Shaping an antibody interface for MoaD

The molybdopterin synthase subunit MoaD from Cytophaga poses a problem of mixed chemistry. At this site, charged side chains lie close to aromatic and aliphatic ones, and a binder has to cover greasy surface without stripping water from charges that it cannot pair.

Target sequence: MKVHVFAALKDVMPAALELNATDIRTIRELKETLLLTYPDAVTLLNACRFSSEKEILPLEKEITDYENIFVIPPSSGG

Starting antibody Fv: VH: EVQLVQSGAEVKKPGESLRISCKGSGYTVTFEYIEWVRQMPGKGLEWMGDISPGFSDITYSPSFQGHVTISADKSISTAYLQWSSLKASDTAMYYCARPDSSGTPSFAYWGQGTLVTVSS VL: DIVMTQTPLSLPVTPGEPASISCKSSQSLLTPRLGNNYLTWYLQKPGQSPQLLIYWVSKRASGVPDRFSGSGSGTDFTLKISRVEAEDVGVYYCQNTLHNPLTFGQGTKLEIK

The two are predicted to dock like this:
């Protein structure tokens, strides 16, 4: 599973990550993993939406079959 | 295969505007970043900024913020680098680059470069 | 900003002999939980665009000969060429790929002599 991050997240973490989906079954578990891994990103990550290429994904969404997940910070107006 | 083809060399005068391009082929995704890198004559590489065309996400190096504009047209897989008013100090080679699909932000593919010469 | 510092800036070598280039970052490039170091190496041959050489410190890009190797962790990294060939001449750059700005080192010019 590849995770892509945008905007100010790129100031505090890599723009692209390869993660093993073995222990990451839901968006909630993905978010928790990112929060533990990137402590300087915690405030931003807690405000982010998680998305596939098609839709915003809720925290309980099962994601083991997704190839790409997008972490989208709140729009700041440019 | 993945290719990045840049627009041709430019000779300009100070104060003129310019937009150079980087056209990609061999891939269909629009979320990967297109990177811009400057190399002044006889100098090293400088990261300028990037764009994810699919997300309209643009970031700049602090050294280039406000000095250039990065944009893209995802319908034709093309990224742009633009100056509203060129200076002699903008004389450089400009490269575009992008990562491969490995999940790392390393610049795996590079354009051939666009030489911009700004002289009075 | 993460400052990348390369030494030496000029490296004359005799063909067939080893070469070693140091890159130091002002901040750690190691991700604490995942264990990856986001350090990348490029080669720019004379008159050419840069090309990806090594990523994640030690992973060779496709087509890169095994005489190229990378090592290091945290803030200290090394690129080694076990036996320099004429085609290896050019300028070597390290790069921070951990987070923006994606800064490069100053470059190391490898020359035959």
């Amino acid at each position: 599973m590849k995770v892509h991050v945008f905007a100010a997240l790129k100031d505090v973490m890599p723009a692209a990550l390869e993660l093993n989906a073995t222990d990451i079954r839901t968006i909630r578990e993905l978010k928790e993993t990112l929060l533990l891994t990137y402590p300087d990103a915690v405030t931003l990550l807690n405000a982010c939406r998680f998305s596939s290429e098609k839709e915003i994904l809720p925290l309980e969404k099962e994601i083991t079959d997704y190839e790409n997940i997008f972490v989208i910070p709140p729009s700041s107006g440019g | 295969e993945v290719q990045l083809v840049q627009s041709g060399a430019e000779v300009k005068k100070p104060g003129e505007s310019l937009r150079i391009s980087c056209k990609g082929s061999g891939y269909t995704v629009t979320f990967e970043y297109i990177e811009w890198v400057r190399q002044m004559p006889g100098k090293g590489l400088e990261w300028m900024g990037d764009i994810s065309p699919g997300f309209s996400d643009i970031t700049y190096s602090p050294s280039f913020q406000g000095h250039v504009t990065i944009s893209a047209d995802k319908s034709i897989s093309t990224a742009y680098l633009q100056w509203s008013s060129l200076k002699a100090s903008d004389t450089a080679m400009y490269y575009c680059a992008r990562p491969d699909s490995s999940g790392t932000p390393s610049f795996a593919y590079w354009g051939q470069g666009t030489l911009v010469t700004v002289s009075s | 900003d993460i400052v990348m510092t390369q030494t030496p800036l000029s490296l004359p070598v005799t063909p067939g002999e080893p070469a070693s280039i140091s890159c130091k970052s002002s901040q750690s490039l190691l991700t604490p939980r995942l264990g990856n170091n986001y350090l990348t190496w490029y080669l720019q041959k004379p008159g050419q665009s840069p090309q990806l050489l090594i990523y994640w410190v030690s992973k060779r890009a496709s087509g890169v000969p095994d005489r190229f190797s990378g090592s290091g962790s945290g803030t200290d990294f090394t690129l080694k060429i076990s036996r320099v060939e004429a085609e290896d001449v050019g300028v070597y750059y390290c790069q921070n790929t951990l987070h923006n700005p994606l800064t490069f080192g100053q470059g190391t010019k490898l020359e035959i002599k």

All structures and outcomes here come from computation, not from experiment. HC and LC mark the binder's heavy and light chains, and numbering is sequential along each chain. Each step changes the baseline, meaning the best design so far.

Step 1. Could HC E32I + HC D50S cost the binder some of its grip?

Result: Yes, the predicted grip loosens greatly. In the baseline, HC D50 in CDR-H2 forms a salt bridge with target K10, while HC E32 in CDR-H1 grazes target H4. The variant cannot be placed reliably, so the lost charge pair is only a likely cause.

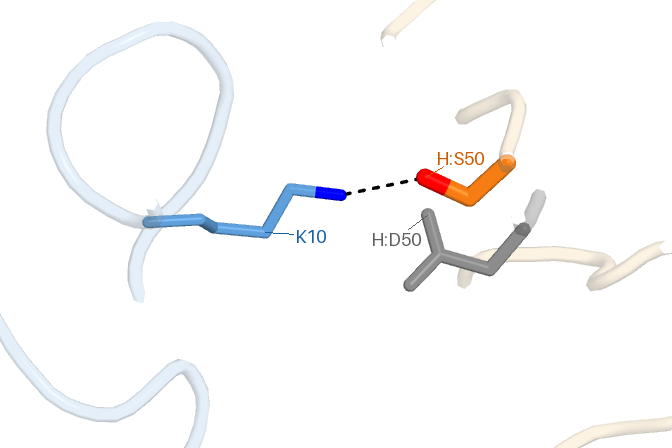
HC D50S beside target K10, with the old side chain gray, the new one orange and the target blue. Here and below, any dashes link polar atoms that lie close in one sampled model; only those that persist from model to model count as bonds in the text.

Step 2. Does HC S52A + HC F55M weaken the interaction?

Result: Yes, the modelled interaction weakens sharply. Both original CDR-H2 residues rest on target F6, and HC F55 also meets target F70 and I72. No dependable pose emerges, but this hydrophobic patch may prefer a ring to flexible methionine.

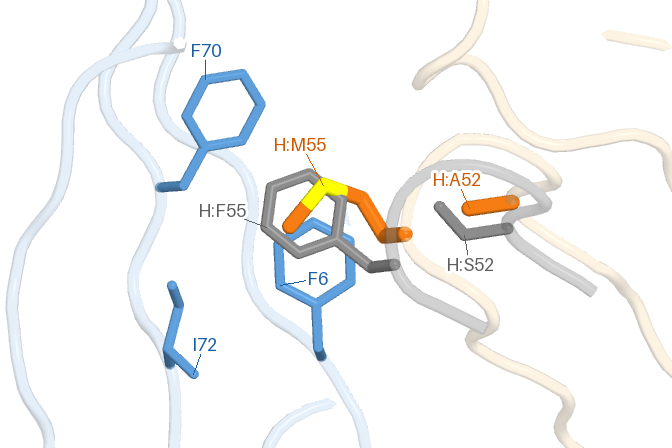
HC S52A + HC F55M near target F6, F70 and I72.

Step 3. Does HC Y33W + HC G103L + LC Y38P give better affinity than the baseline?

Result: No, predicted affinity is far poorer. HC Y33 touches target F6 and hydrogen-bonds to target K10, LC Y38 lies against target P14, and HC G103 skims the surface. The new contacts are uncertain; added bulk or a proline-distorted CDR-L1 could be responsible.

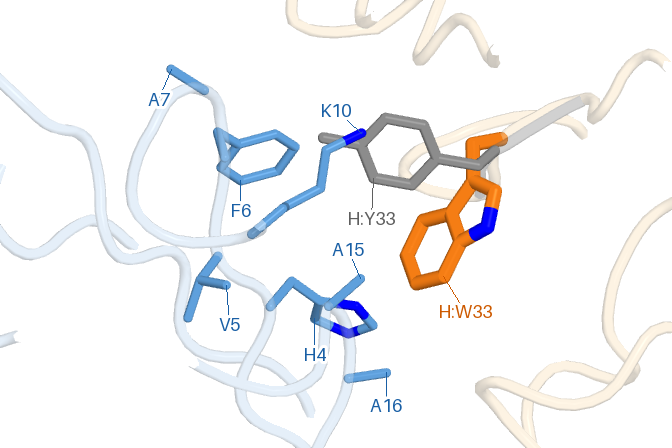
HC Y33W, overlaid on the baseline pose, near target F6 and K10.

Step 4. Is binding preserved with HC F31L + HC D57L + HC G103K?

Result: No, predicted binding falls steeply. HC F31 covers target H4 and F70, while HC D57 pairs with target K10 and hydrogen-bonds to the target A7 backbone. A leucine side chain can make neither polar bond, though without a trustworthy pose the cause stays open.

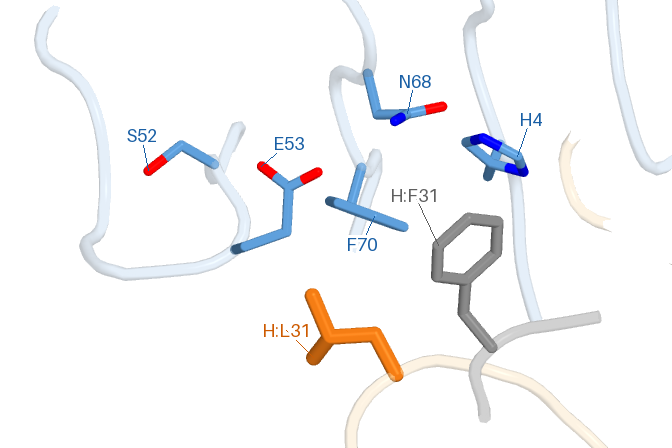
HC F31L near target H4 and F70.

Step 5. Could HC Y33L + LC Y38V loosen the grip?

Result: Yes, the computed grip is much looser. The tyrosines that met target F6, K10 and P14 become smaller side chains that cannot hydrogen-bond. That may leave gaps, but the variant's placement is unresolved.

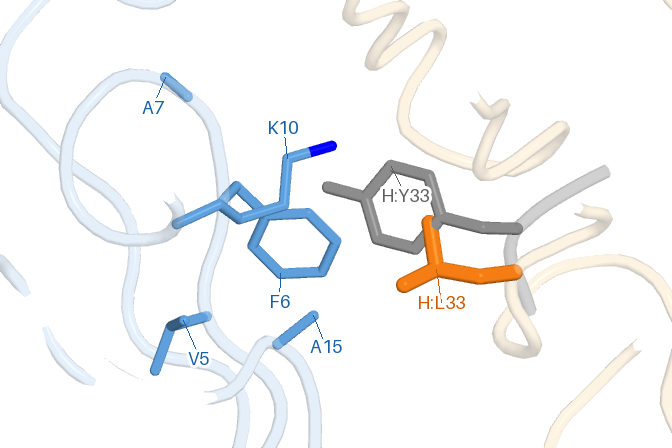
HC Y33L near target F6 and K10.

Step 6. Does HC Y33D + HC P105N + LC R33W weaken the interaction?

Result: No, the predicted interaction tightens, and this becomes the baseline. HC D33 trades tyrosine's contacts for a salt bridge with target K10, which HC T59 releases. HC N105 in CDR-H3 reaches target P14, and LC W33 keeps arginine's contact with target L36. The new charge pair plausibly helps, but no change is tested alone.

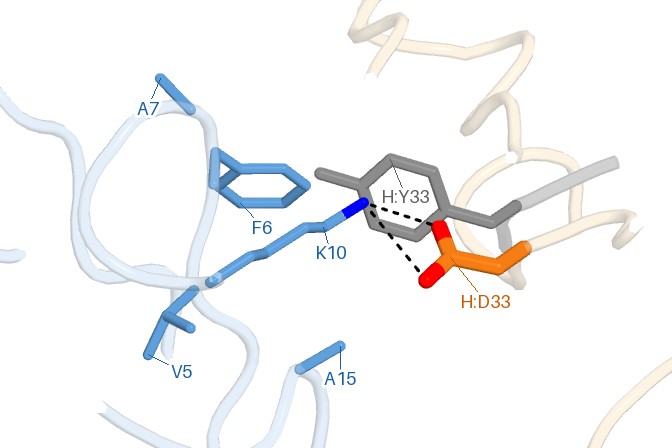
HC Y33D near target F6 and K10.

Step 7. Does HC N105F + LC L34D improve on the baseline's affinity?

Result: No, expected affinity is far poorer. HC N105 sits against target P14, and LC L34 against target T33 and T37. No reliable arrangement is found; crowding by phenylalanine or burial of an unpaired charge might explain the loss.

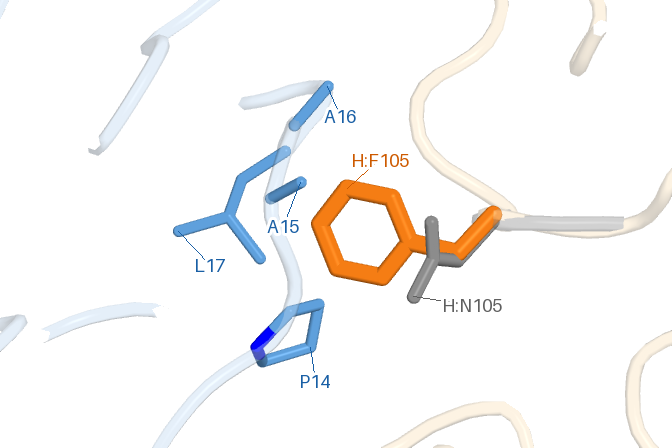
HC N105F, overlaid on the baseline pose, near target P14 to L17.

Step 8. Is binding preserved with HC F31Y + LC T31D?

Result: Predicted binding is preserved and improved, so both changes carry forward. HC Y31 keeps a ring on target H4 and F70 and adds a hydrogen bond to target N68. LC D31 exchanges threonine's packing on target T37 and Y38 for contact with target P14 and a hydrogen bond to target Y38. Nearby, LC P32 gains target Y38, and LC W33 leaves target L36 and gains L17. Both the polar bonds and the resettled loop may contribute.

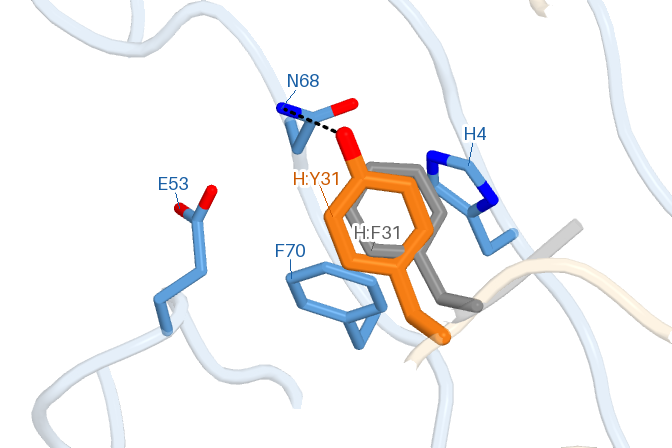
HC F31Y near target H4, N68 and F70.

Step 9. Could HC N105W + LC W33V + LC L98N cost the binder some grip?

Result: Yes, the modelled grip loosens severely. LC W33 lies in a largely hydrophobic patch including target L17, L30, L34 and Y38, and LC L98 leans on target P14. Valine may be too short, or tryptophan too bulky at HC 105, but no firm pose settles it.

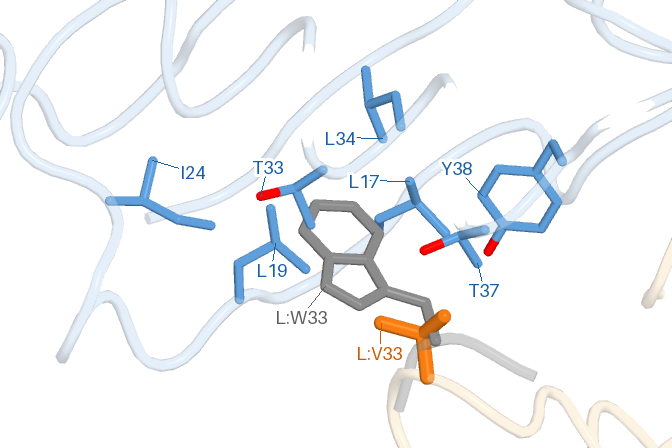
LC W33V near target L17, L34 and Y38.

Step 10. Does HC F55K + HC D57M + LC L98P weaken the interaction?

Result: Yes, it is predicted to weaken greatly. The changes remove a ring from the target F6 patch, a polar partner from target A7 and K10, and a leucine from target P14. Any of these could matter, and the new geometry is uncertain.

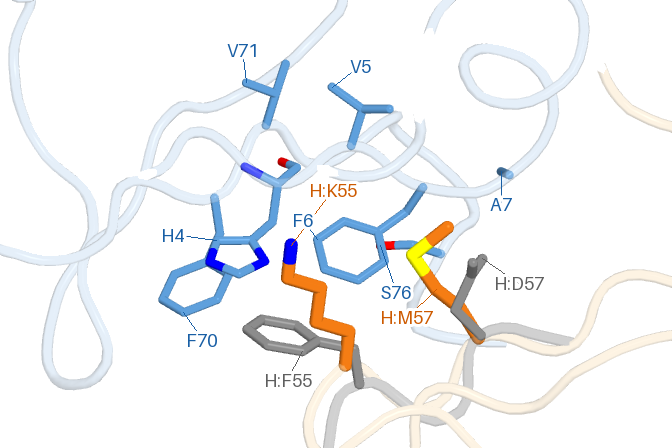
HC F55K + HC D57M, overlaid on the baseline pose, near target F6, A7 and F70.

Step 11. Does HC S52F + LC H99R give better affinity than the baseline?

Result: Yes, predicted affinity is better, and both changes join the baseline. Where serine met only target F6, HC F52 spans target H4, F6 and F70. LC R99 in CDR-L3 stays on target D11 and V12 but lacks histidine's hydrogen bond to the target backbone, and HC Y31 loses target H4 and N68. Fuller aromatic packing may outweigh these losses, although the two changes are not separated.

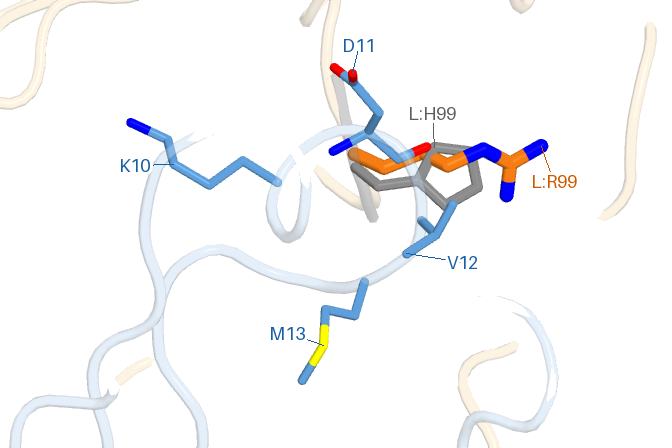
LC H99R near target D11, V12 and M13.

Step 12. Is binding preserved with HC F55K + HC D57L + LC W33T?

Result: No, computed binding is heavily reduced. HC K55 keeps target I72 but loses F6 and F70. HC L57 gives up the bonds to target A7 and K10, and LC T33 reaches only target T37. Losses in both hydrophobic patches probably add to the polar ones.

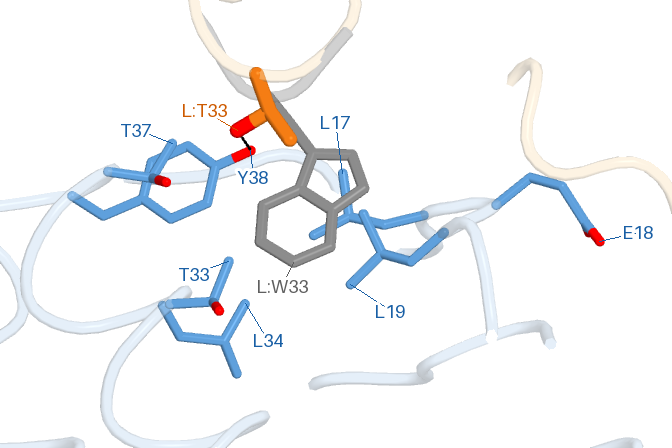
LC W33T near target L17, T37 and Y38.

Step 13. Could HC E32Q + HC F52I + HC G103N cost some grip?

Result: Yes, the predicted grip loosens. HC Q32 drops glutamate's salt bridge to target K2, HC I52 retains only target F6, and HC D33 parts from target K10. HC N103 adds hydrogen bonds to target L17 and E18, apparently too little to compensate.

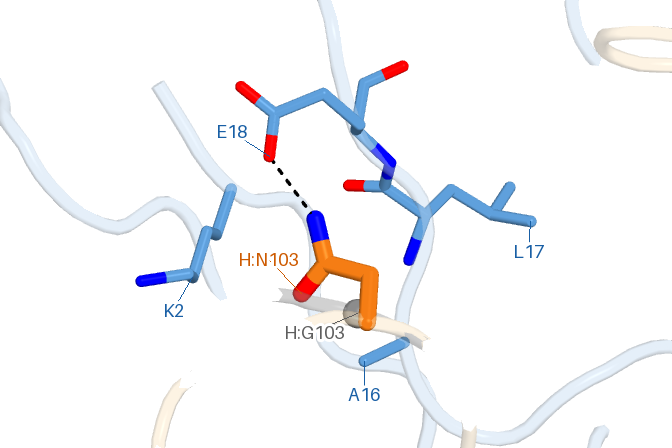
HC G103N near target K2, L17 and E18.

Step 14. Does LC W33L + LC L98A weaken the interaction?

Result: No, the modelled interaction is essentially unaffected, and the baseline stays. LC L33 covers a smaller area, at target L17, L19 and T37, and LC A98 only brushes target P14. The HC D33 salt bridge also lapses, while LC R99 gains target M13. Leucine seems an adequate substitute for tryptophan, though the contacts alone would suggest a loss.

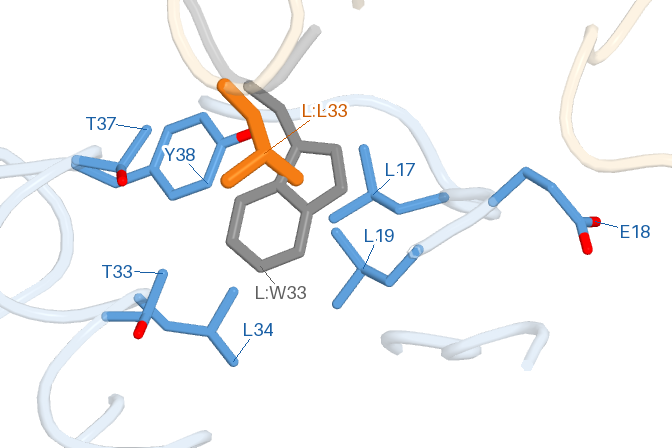
LC W33L near target L17, L19 and T37.

Step 15. Does HC S102T + LC D31G improve on the baseline's affinity?

Result: No, predicted affinity is poorer. Either residue at HC 102 merely grazes target E18, whereas LC G31 loses aspartate's contact with target P14 and its hydrogen bond to target Y38. That makes the LC change the likelier cause.

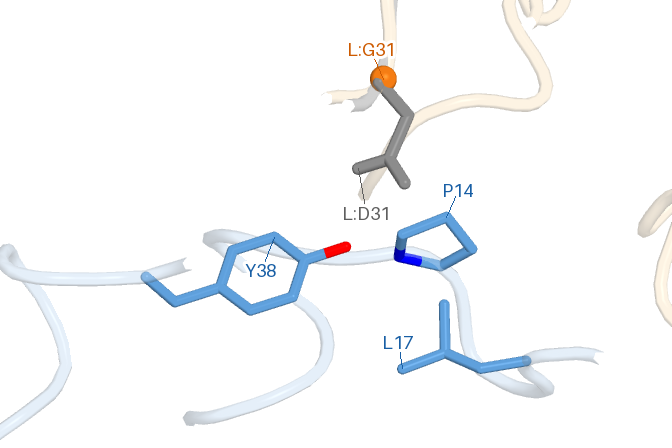
LC D31G near target P14, L17 and Y38.

Step 16. Is binding preserved with HC D57N + LC L34M?

Result: Yes, predicted binding is essentially preserved, and the baseline is unchanged. HC N57 loses the salt bridge to target K10 but still touches target F6 and bonds to the target A7 backbone. LC M34 meets target E18 as leucine does. Charge at HC 57 therefore looks dispensable here.

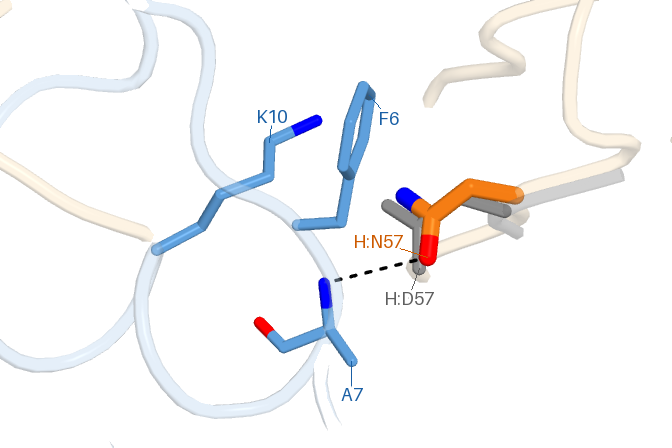
HC D57N near target F6, A7 and K10.

Step 17. Could HC N105P + LC N100S loosen the grip?

Result: Yes, the computed grip loosens. LC S100 keeps the backbone-to-backbone hydrogen bond with target K10 but not asparagine's packing, and HC P105 loses a faint touch on target A15. Target K10 also exchanges its HC D33 salt bridge for a hydrogen bond to HC T59, perhaps leaving it less well enclosed.

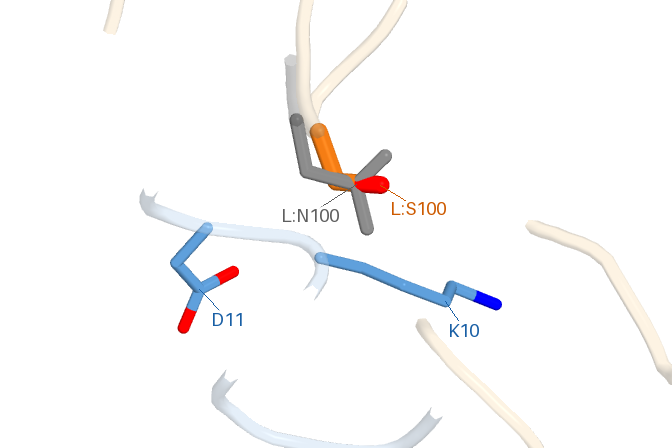
LC N100S near target K10 and D11.

Step 18. Does LC D31V + LC P32L weaken the interaction?

Result: Yes, the predicted interaction weakens. LC V31 touches target Y38 without a hydrogen bond, and LC L32 loses proline's hold on target T37 and Y38. LC W33 also slips from target L17, E18 and L34, suggesting that its neighbours help position it.

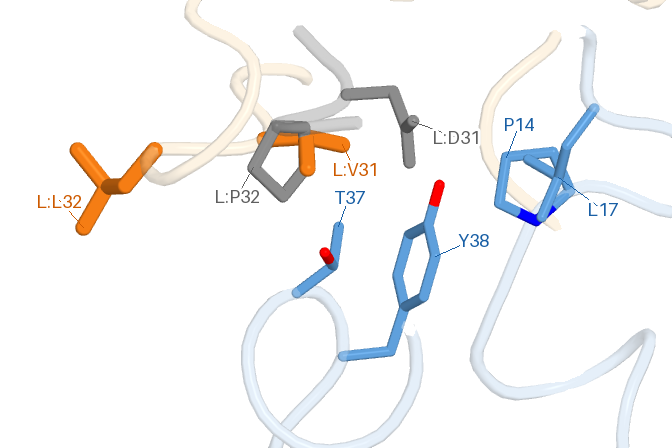
LC D31V + LC P32L near target P14, T37 and Y38.

The best design is the one from step 11, predicted to bind far better than the start. It carries HC F31Y + HC Y33D + HC S52F + HC P105N + LC T31D + LC R33W + LC H99R.

Final sequence: VH: EVQLVQSGAEVKKPGESLRISCKGSGYTVTYEDIEWVRQMPGKGLEWMGDIFPGFSDITYSPSFQGHVTISADKSISTAYLQWSSLKASDTAMYYCARPDSSGTNSFAYWGQGTLVTVSS VL: DIVMTQTPLSLPVTPGEPASISCKSSQSLLDPWLGNNYLTWYLQKPGQSPQLLIYWVSKRASGVPDRFSGSGSGTDFTLKISRVEAEDVGVYYCQNTLRNPLTFGQGTKLEIK

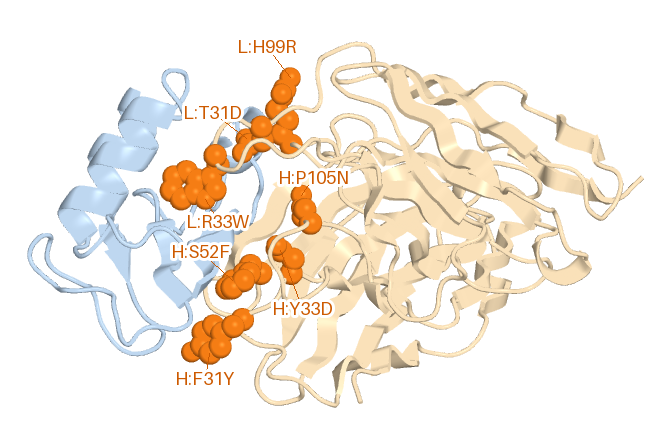
The final complex, with the target pale blue, the binder pale orange and the changed side chains as orange spheres.

The predictions favor acidic partners for the target's lysines: HC E32 for target K2, and HC D33 and D50 for target K10, with LC N100 alongside. HC 57 suits aspartate or asparagine, either of which bonds to the target A7 backbone. Aromatic rings at HC 31, 52 and 55 suit the patch around target F6 and F70. In CDR-L1, the favored arrangement is LC D31 bonding to target Y38, proline at LC 32, and tryptophan or leucine at LC 33 against target L17 and T37.

Because the changes come in groups, the cautions are inferences. The predictions disfavor removing the CDR-H2 rings or the HC D50 charge, putting a nonpolar side chain at HC 57, losing the hydrogen bond at LC 31, and shrinking LC 33 to valine or threonine.